# A nanobody against a bacterial acyltransferase, mutation by mutation

The target is an acyltransferase from Pseudomonadota; the chain shown may be one domain of it. The binder is a nanobody. Residues are numbered sequentially along each chain shown, not by an antibody scheme.

Target sequence: MNRFNPGYFTEDELRDFGIASVGVNVRVARNCTIIGLANISIGDNVRIDGYSTITASGEGFFKLGSYIHLGGHSTILATGGVVMDDFTCISHGVRIYTTSDDYSGEIITNP

Starting nanobody: DVQLVESGGGLVQPGGSLRLSCAASESIGGTYIIAWYRQGPGEQRELVAVIGSGGPTYYADSVKGRFTISRDNAKNMVYLLMSNLRPEDTAVYYCNRDNYRPWGQGTQVTVSS

Computed backbone of the complex, before any changes:
């Protein structure tokens, strides 16, 4: 795998690395930075484009439903919990932050 | 795979409370995301609450402040404490391991005078 065409993690690789749950037809670009994979779940037919940073470390969680496209160069800080509902398409470069103080999650639906 | 069984539903008057239980067949440790959903008559199933491996929770706007999700990993249980119930909370309630396809039978909650 090289820097210019890193490809995607397979579902089996994500399971081997300890993702909480993953469905089928899931593509996560290998050049994403993902911290807290055990606190992340992904449904079916999801694409996460490259150079995104996703953090669900500590007690946080990131729950993605199905039929989701998360655009590249996005930042998700899910220490307070983030829910991304089915059929959500997030544009390139989106930034979503939560706080752990509240223990209240965020839901993301189609804009 | 972990099997989840819902219980604790029933008939309650508006303003009342119920606690639903979600019993797991295996250890749920701190690594599983577990959620409650509900489906009212003629409605699509909707997400109600989520509990992650630790403290963070999520609640749908329609139940925030009235419902509390919690987990007891030692007992392999997840709970949904429902307070100040309203007729629109009437639904079959399901708990599920996140994005998992087999749905249980659910537990019926009916809020009626």
């Amino acid at each position: 795998m090289n820097r210019f065409n890193p490809g995607y993690f397979t579902e089996d690789e994500l399971r081997d690395f300890g993702i909480a749950s993953v469905g089928v037809n899931v593509r996560v670009a290998r050049n994403c930075t993902i911290i807290g994979l055990a606190n992340i779940s992904i449904g079916d037919n999801v694409r996460i484009d490259g150079y995104s940073t996703i953090t669900a470390s500590g007690e946080g969680f990131f729950k993605l439903g199905s039929y989701i496209h998360l655009g590249g160069h996005s930042t998700i800080l899910a220490t307070g919990g983030v829910v991304m509902d089915d059929f959500t398409c997030i544009s390139h470069g989106v930034r979503i932050y939560t706080t752990s103080d509240d223990y209240s999650g965020e839901i993301i639906t189609n804009p | 795979d972990v099997q989840l069984v819902e219980s604790g539903g029933g008939l309650v008057q508006p303003g009342g409370s119920l606690r639903l239980s979600c019993a797991a067949s295996e250890s749920i440790g701190g690594t599983y995301i577990i959620a409650w959903y509900r489906q009212g008559p003629g409605e699509q199933r909707e997400l109600v609450a989520v509990i992650g491996s630790g403290g963070p929770t999520y609640y749908a706007d329609s139940v925030k402040g009235r419902f509390t999700i919690s987990r007891d990993n030692a007992k392999n249980m997840v709970y949904l404490l429902m307070s100040n119930l309203r007729p629109e909370d009437t639904a079959v309630y399901y708990c599920n391991r996140d994005n998992y396809r087999p749905w249980g039978q659910g537990t019926q909650v009916t809020v009626s005078s």

How does the starting design sit? All three CDRs and part of the framework touch the target. Ile33 in CDR1 packs on target residues Asn39, Ile40 and Phe61. In CDR2, Val50 and Pro56 also cover Phe61, Ser53 hydrogen-bonds to Asn39, and Tyr58 lies against Val83, Gly105 and Ile107. In CDR3, Asp98 forms a salt bridge with the target's Lys63, and Arg101 forms one with Asp44. Framework residues Tyr37 and Leu47 also meet Lys63.

The structures and effects described here are plausible model predictions that no experiment has checked.

## Gly52Glu + Tyr58Lys

What happens when two CDR2 positions, one glycine and one tyrosine, both become charged? This mutant is predicted to destabilize the complex strongly, so the starting design remains the best design so far. Gly52 only grazes the target's Phe61, while Tyr58 packs on Val83, Gly105 and Ile107. With the mutations, the model finds no placement it trusts. Charged side chains probably suit these largely nonpolar neighbors poorly.

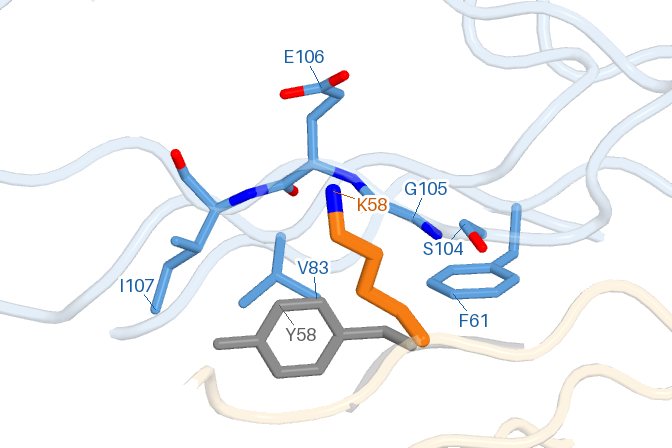
Tyr58Lys laid onto the earlier design's pose, with the old side chain gray, the new one orange and target residues, including Val83 and Ile107, blue. Each close-up shows one of several predicted models, with close polar atoms joined by dashes; the text follows the consensus of the predictions, so the two can differ.

## Ser53Pro + Thr57Tyr

Can CDR2 take a rigid proline at 53 and a large aromatic at 57? In the prediction this mutant comes out far behind the best design so far, which is kept. Ser53 hydrogen-bonds to the target's Asn39, and Thr57 hydrogen-bonds to Tyr103 and Gly105; neither set of contacts survives in a reliable pose. The bulk of tyrosine in place of small Thr57 may be part of the problem, but the pair cannot be separated.

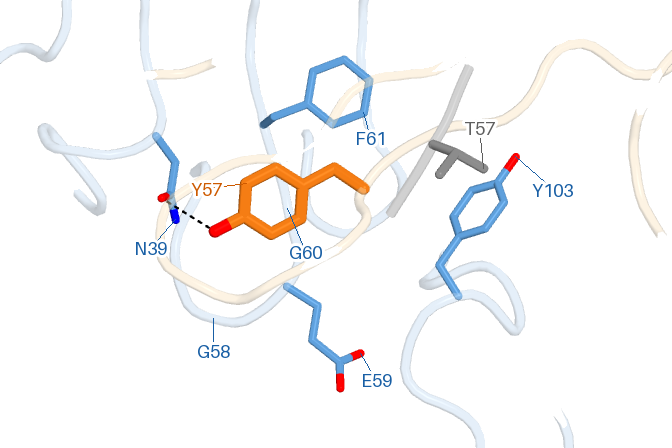
Thr57Tyr, shown with target residues including Phe61 and Tyr103.

## Thr31Asn + Ser53Asp

What if CDR1 gains a larger polar side chain while CDR2 gains a negative charge? The prediction barely moves: this mutant is about level with the best design so far and does not replace it. Asn31 now packs on the target's Ala38, which Thr31 only brushed. Asp53, however, gives up the hydrogen bond to Asn39 and merely skims Glu59, and Ile33 loses Ile40. The gain and the losses may roughly cancel.

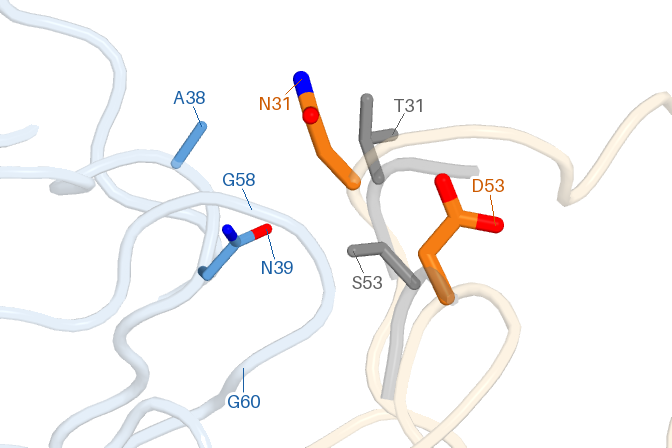
Thr31Asn and Ser53Asp, shown with target residues including Ala38 and Asn39.

## Thr31Val + Gly52Ile

Would two nonpolar, branched side chains help in CDR1 and CDR2? This mutant is a poorer predicted binder, and the best design so far stays unchanged. Thr31 touches the target's Ala20 and Ala38 only lightly, as Gly52 does Phe61, and the model cannot place the replacements with confidence. Isoleucine adds bulk where glycine has no side chain, which may crowd the contact near Phe61.

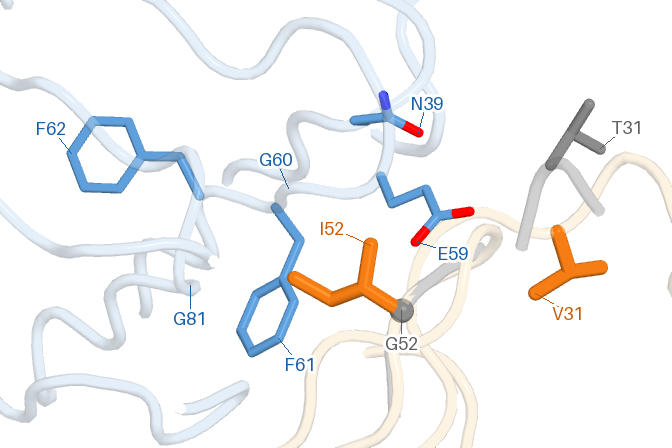
Thr31Val and Gly52Ile laid onto the earlier design's pose, with target residues including Asn39 and Phe61.

## Thr57Met + Asp98Gly

Can the binder exchange a CDR2 threonine for methionine and give up its CDR3 aspartate? This mutant is predicted to stabilize the complex and becomes the best design so far. Met57 keeps a backbone hydrogen bond with the target's Tyr103 but loses the one with Gly105. Gly98 gives up the salt bridge with Lys63 and the hydrogen bonds to Ser21 and Ser41. Elsewhere, Tyr32 now packs on Ala20 and Ala38, and the backbone of Ile33 bonds with that of Ala38. These CDR1 gains may outweigh the losses, though the contacts do not show which mutation brings them.

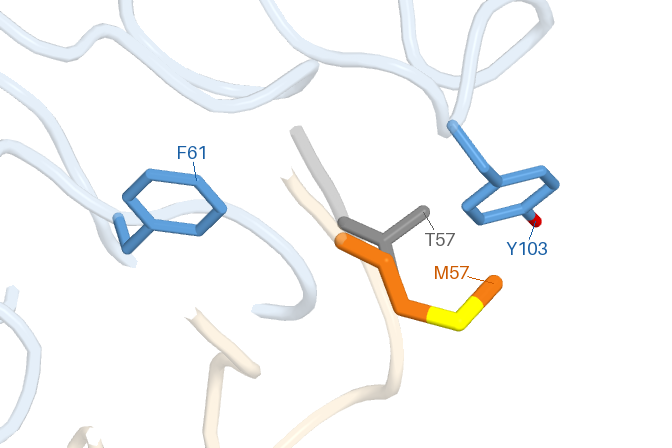
Thr57Met, shown with target residues Phe61 and Tyr103.

## Val50Ile + Tyr100Thr

Does a slightly larger side chain at 50 work alongside a smaller one at 100? The mutant is predicted to destabilize the complex strongly, and its mutations are dropped. Val50 in CDR2 packs on the target's Phe61, and Tyr100 in CDR3 packs on Ser21. Both contacts vanish along with any dependable pose. Valine to isoleucine is a small change, and the contacts do not explain so large an effect.

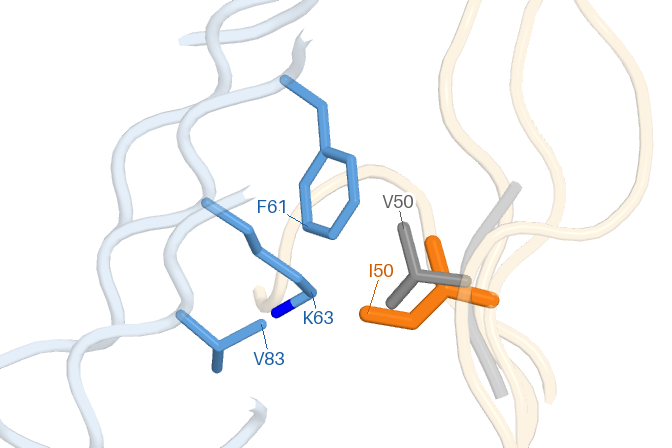
Val50Ile, shown with target residues Phe61, Lys63 and Val83.

## Val50Leu + Pro56Thr

What do leucine at 50 and threonine at 56 do to CDR2? They make a better predicted binder, and both are carried forward in the new best design so far. Leu50 packs on the target's Lys63 as well as Phe61. Thr56 stays on Phe61, exchanges packing on Glu59 and Tyr103 for packing on Gly80, and its side chain hydrogen-bonds to the backbone of Glu59. Proline has no hydroxyl to offer, so that new bond is a likely contributor. The backbone of Asn99 also gains a bond to Ser41.

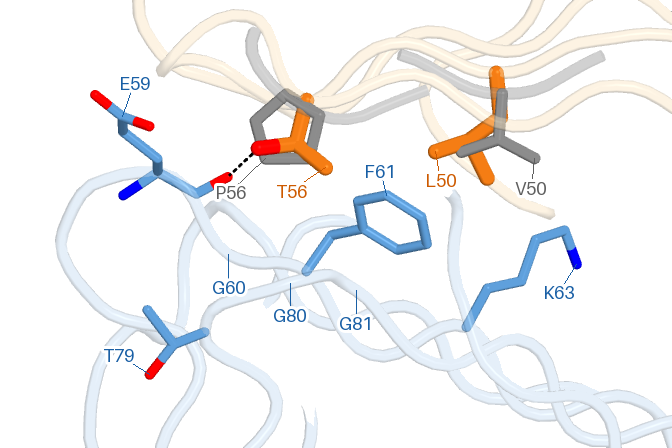
Val50Leu and Pro56Thr, shown with target residues including Glu59, Phe61 and Lys63.

## Thr31Ser + Asn99Gly

How much trimming can CDR1 and CDR3 take? This mutant falls far behind in the prediction, leaving the best design so far in place. Thr31 only skims the target's Ala38, whereas the backbone of Asn99 hydrogen-bonds to Ser21 and Ser41. No trustworthy pose remains. Since those bonds come from the backbone, losing the asparagine side chain does not by itself account for the result.

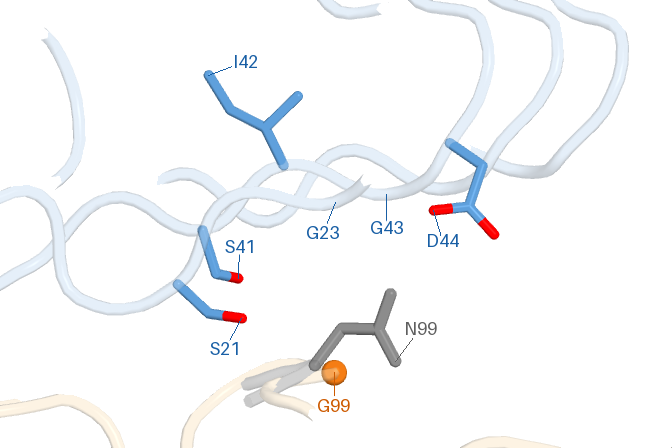
Asn99Gly, shown with target residues including Ser21 and Ser41.

## Leu50Val + Thr56Ser

Do the CDR2 side chains at 50 and 56 still work if both are slightly smaller? The mutant is predicted to be on a par with the best design so far, which is retained. Val50 keeps the target's Phe61 but leaves Lys63. Ser56 keeps both Phe61 and the side-chain bond to the backbone of Glu59, losing only Gly80. The bond from Asn99 to Ser41 also goes. The hydroxyl shared by serine and threonine may be what holds the prediction level.

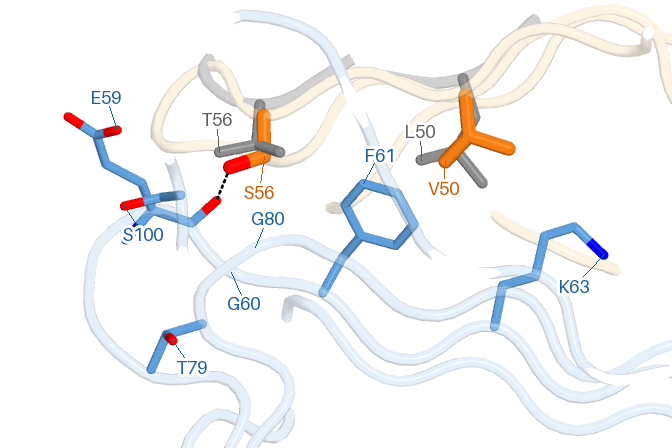
Leu50Val and Thr56Ser, shown with target residues including Glu59, Phe61 and Lys63.

## Gly98Val + Tyr100Val

Can CDR3 carry valine at both 98 and 100? This is a much poorer predicted binder, so Gly98 and Tyr100 stay. Gly98 lies lightly against the target's Ser21 and Ser41, and Tyr100 packs on Ser21; the model loses confidence in the pose once both change. Nonpolar valine facing polar serines is a plausible mismatch, though neither mutation is tested alone.

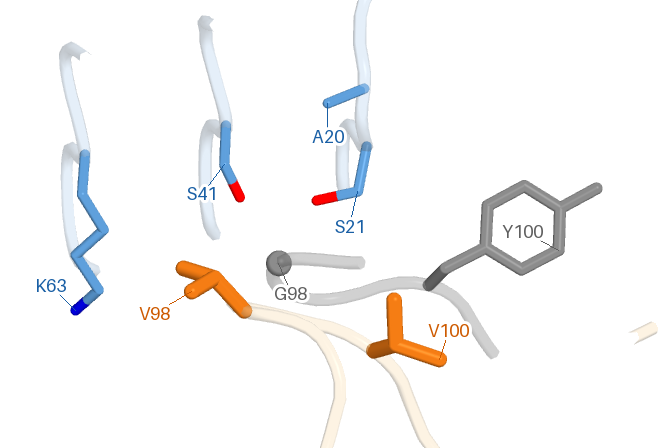
Gly98Val and Tyr100Val, shown with target residues Ala20, Ser21, Ser41 and Lys63.

## Gly54Ser + Tyr58Phe

What if CDR2 gains a hydroxyl at 54 and loses one at 58? The complex is predicted to be strongly destabilized, and the best design so far stands. Gly54 brushes the target's Gly58 and Glu59, while Tyr58 packs on Val83. Phenylalanine keeps the aromatic ring, yet no convincing pose is found. The contacts leave open whether the lost hydroxyl, the added serine or both are to blame.

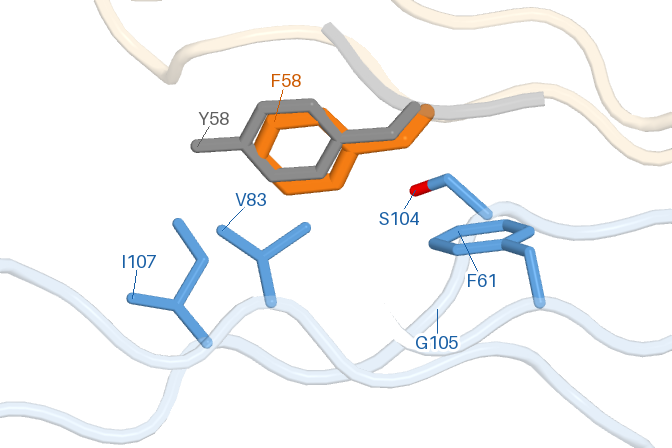
Tyr58Phe, shown with target residues including Phe61 and Val83.

## Thr56Lys + Arg101Tyr

Can a positive charge move, in effect, from CDR3 to CDR2? The mutant comes out far behind in the prediction and is not adopted. Lys56 still packs on the target's Glu59, Phe61 and Gly80 but loses the hydrogen bond to the backbone of Glu59. Tyr101 packs on Ser21 in place of Arg101's salt bridge with Asp44. The whole pose shifts, and CDR1 loses its contacts with Ala20 and Ala38 through Tyr32, and with Ala38 through Ile33. An uncharged tyrosine cannot replace the salt bridge, which probably matters here.

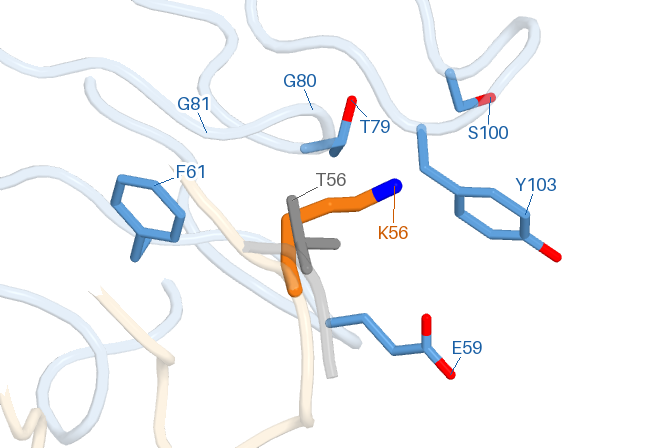
Thr56Lys, shown with target residues including Glu59, Phe61 and Gly80.

## Tyr58Phe + Gly98Arg

How does phenylalanine at 58 fare beside an arginine at 98? This mutant is predicted to destabilize the complex strongly; the best design so far keeps Tyr58 and Gly98. Neither Tyr58's packing on the target's Val83 nor Gly98's light touch on Ser21 and Ser41 is retained in a credible pose. Arginine would bring a positive charge near the target's Lys63, a likely source of repulsion, but the role of Phe58 remains unresolved.

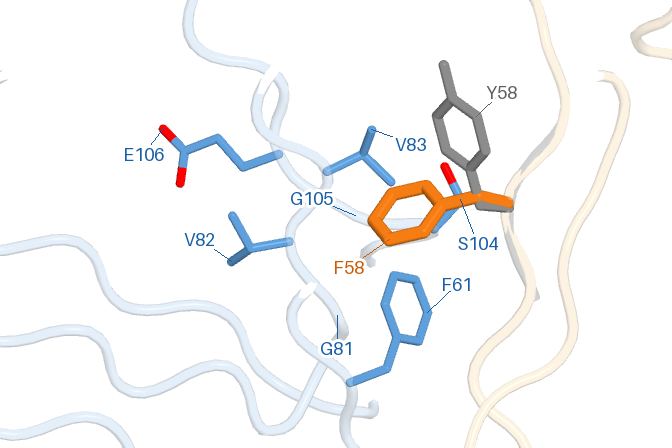
Tyr58Phe laid onto the earlier design's pose, with target residues including Phe61 and Val83.

## Tyr32Leu + Gly98His

Can leucine stand in for the CDR1 tyrosine while histidine fills position 98? The prediction puts this mutant far behind, and nothing is carried forward. Tyr32 packs on the target's Ala20 and Ala38, and Gly98 sits close to Ser21 and Ser41. The model no longer places the binder reliably. Leucine lacks the broad aromatic face of tyrosine, which may weaken the CDR1 contact, while histidine adds bulk at 98.

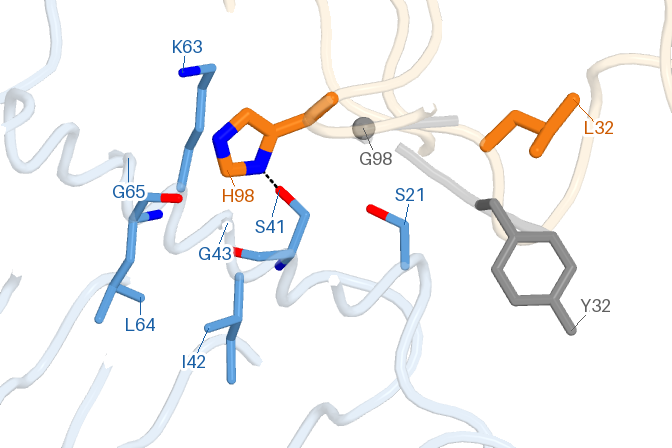
Tyr32Leu and Gly98His, shown with target residues including Ser21, Ser41 and Lys63.

## Gly54Leu + Arg97Asn

What follows from a bulkier CDR2 tip and a shorter polar side chain at 97? A much poorer predicted binder follows, and the best design so far is unchanged. Gly54 skims the target's Gly58 and Glu59, while Arg97's side chain hydrogen-bonds to the backbone of Ala20. Neither contact persists in a pose worth trusting. Asparagine is polar too, but is probably too short to make the same bond.

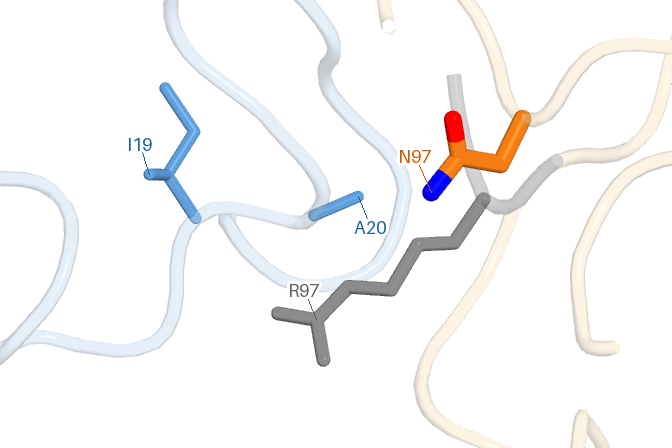
Arg97Asn, shown with target residues Ile19 and Ala20.

## Ile33Leu + Tyr100Gln

What if CDR1 swaps isoleucine for leucine and CDR3 gives up an aromatic? This mutant is a better predicted binder and becomes the best design so far. Leu33 packs on the target's Ala20, Asn39, Ile40 and Ser41, leaving Phe61 but keeping the backbone bond with Ala38. Gln100 only grazes Ala20 and Ser21, where Tyr100 packed on Ser21. The wider contact of Leu33 is the likelier source of the gain, though the two mutations are not separated.

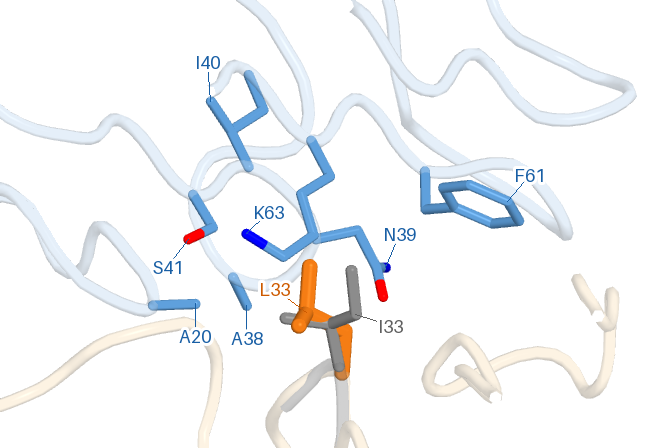
Ile33Leu, shown with target residues including Ala20, Asn39, Ile40 and Ser41.

## Tyr32Ile + Gly54Lys

Does isoleucine at 32 work with a lysine at 54? The mutant is predicted to destabilize the complex strongly, so Tyr32 and Gly54 remain. Tyr32 packs on the target's Ala20 and Ala38; Gly54 brushes Gly58 and Glu59. Lysine's charge is opposite to that of Glu59, yet no secure pose emerges. As an aliphatic residue, isoleucine lacks tyrosine's aromatic ring, a plausible part of the loss.

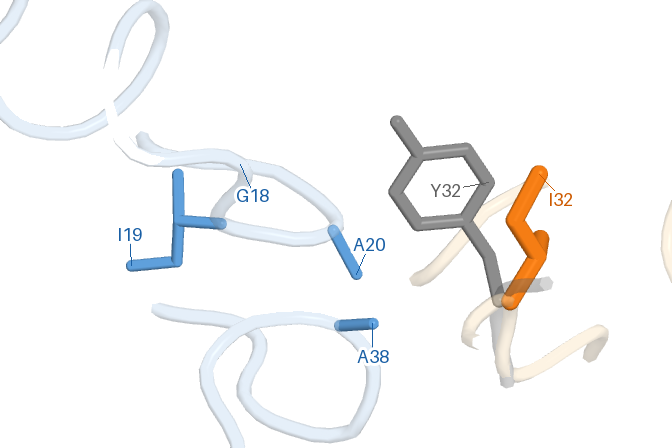
Tyr32Ile laid onto the earlier design's pose, with target residues Gly18, Ile19, Ala20 and Ala38.

## The final design

The best design overall is the Ile33Leu + Tyr100Gln mutant, which also carries Val50Leu, Pro56Thr, Thr57Met and Asp98Gly. It is predicted to bind far better than the starting design, with moderate confidence in its interface.

Final nanobody: DVQLVESGGGLVQPGGSLRLSCAASESIGGTYLIAWYRQGPGEQRELVALIGSGGTMYYADSVKGRFTISRDNAKNMVYLLMSNLRPEDTAVYYCNRGNQRPWGQGTQVTVSS

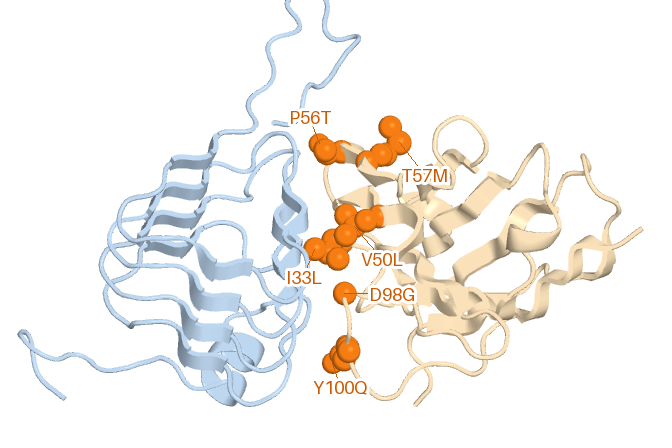
The whole final complex, with the target pale blue, the binder pale orange and the side chains that differ from the start shown as orange spheres.

## What this target wants from a binder

The predictions favor a nonpolar core with polar anchors around it. In the binder's CDR1, Leu33 covers the target's Ala20, Asn39, Ile40 and Ser41, and aromatic Tyr32 packs on Ala20 and Ala38; both aliphatic replacements at 32 fail, though each has a partner mutation. In CDR2, position 50 needs a nonpolar side chain against Phe61. Leucine and valine both serve, while isoleucine fails in a pair. Position 56 favors a small side chain with a hydroxyl for the backbone of Glu59.

Tyr58 is best kept against Phe61 and Val83, since every mutant that changes it does far worse, always with a partner. Ser53 bonds to Asn39, but the near-neutral aspartate mutant suggests that this bond is not decisive. Methionine is accepted at 57.

In CDR3, Arg97 reaches the backbone of Ile19 and Ala20, Asn99 bonds to Ser21, and Arg101 pairs its charge with Asp44. Glycine is the favored choice at 98, where valine, arginine and histidine all fail in pairs. Position 100 does not need an aromatic: glutamine is accepted, although threonine and valine fail alongside other mutations.

What is best avoided is bulk or charge at Gly52 and any of the side chains tried at Gly54, with the caution that none was tested alone.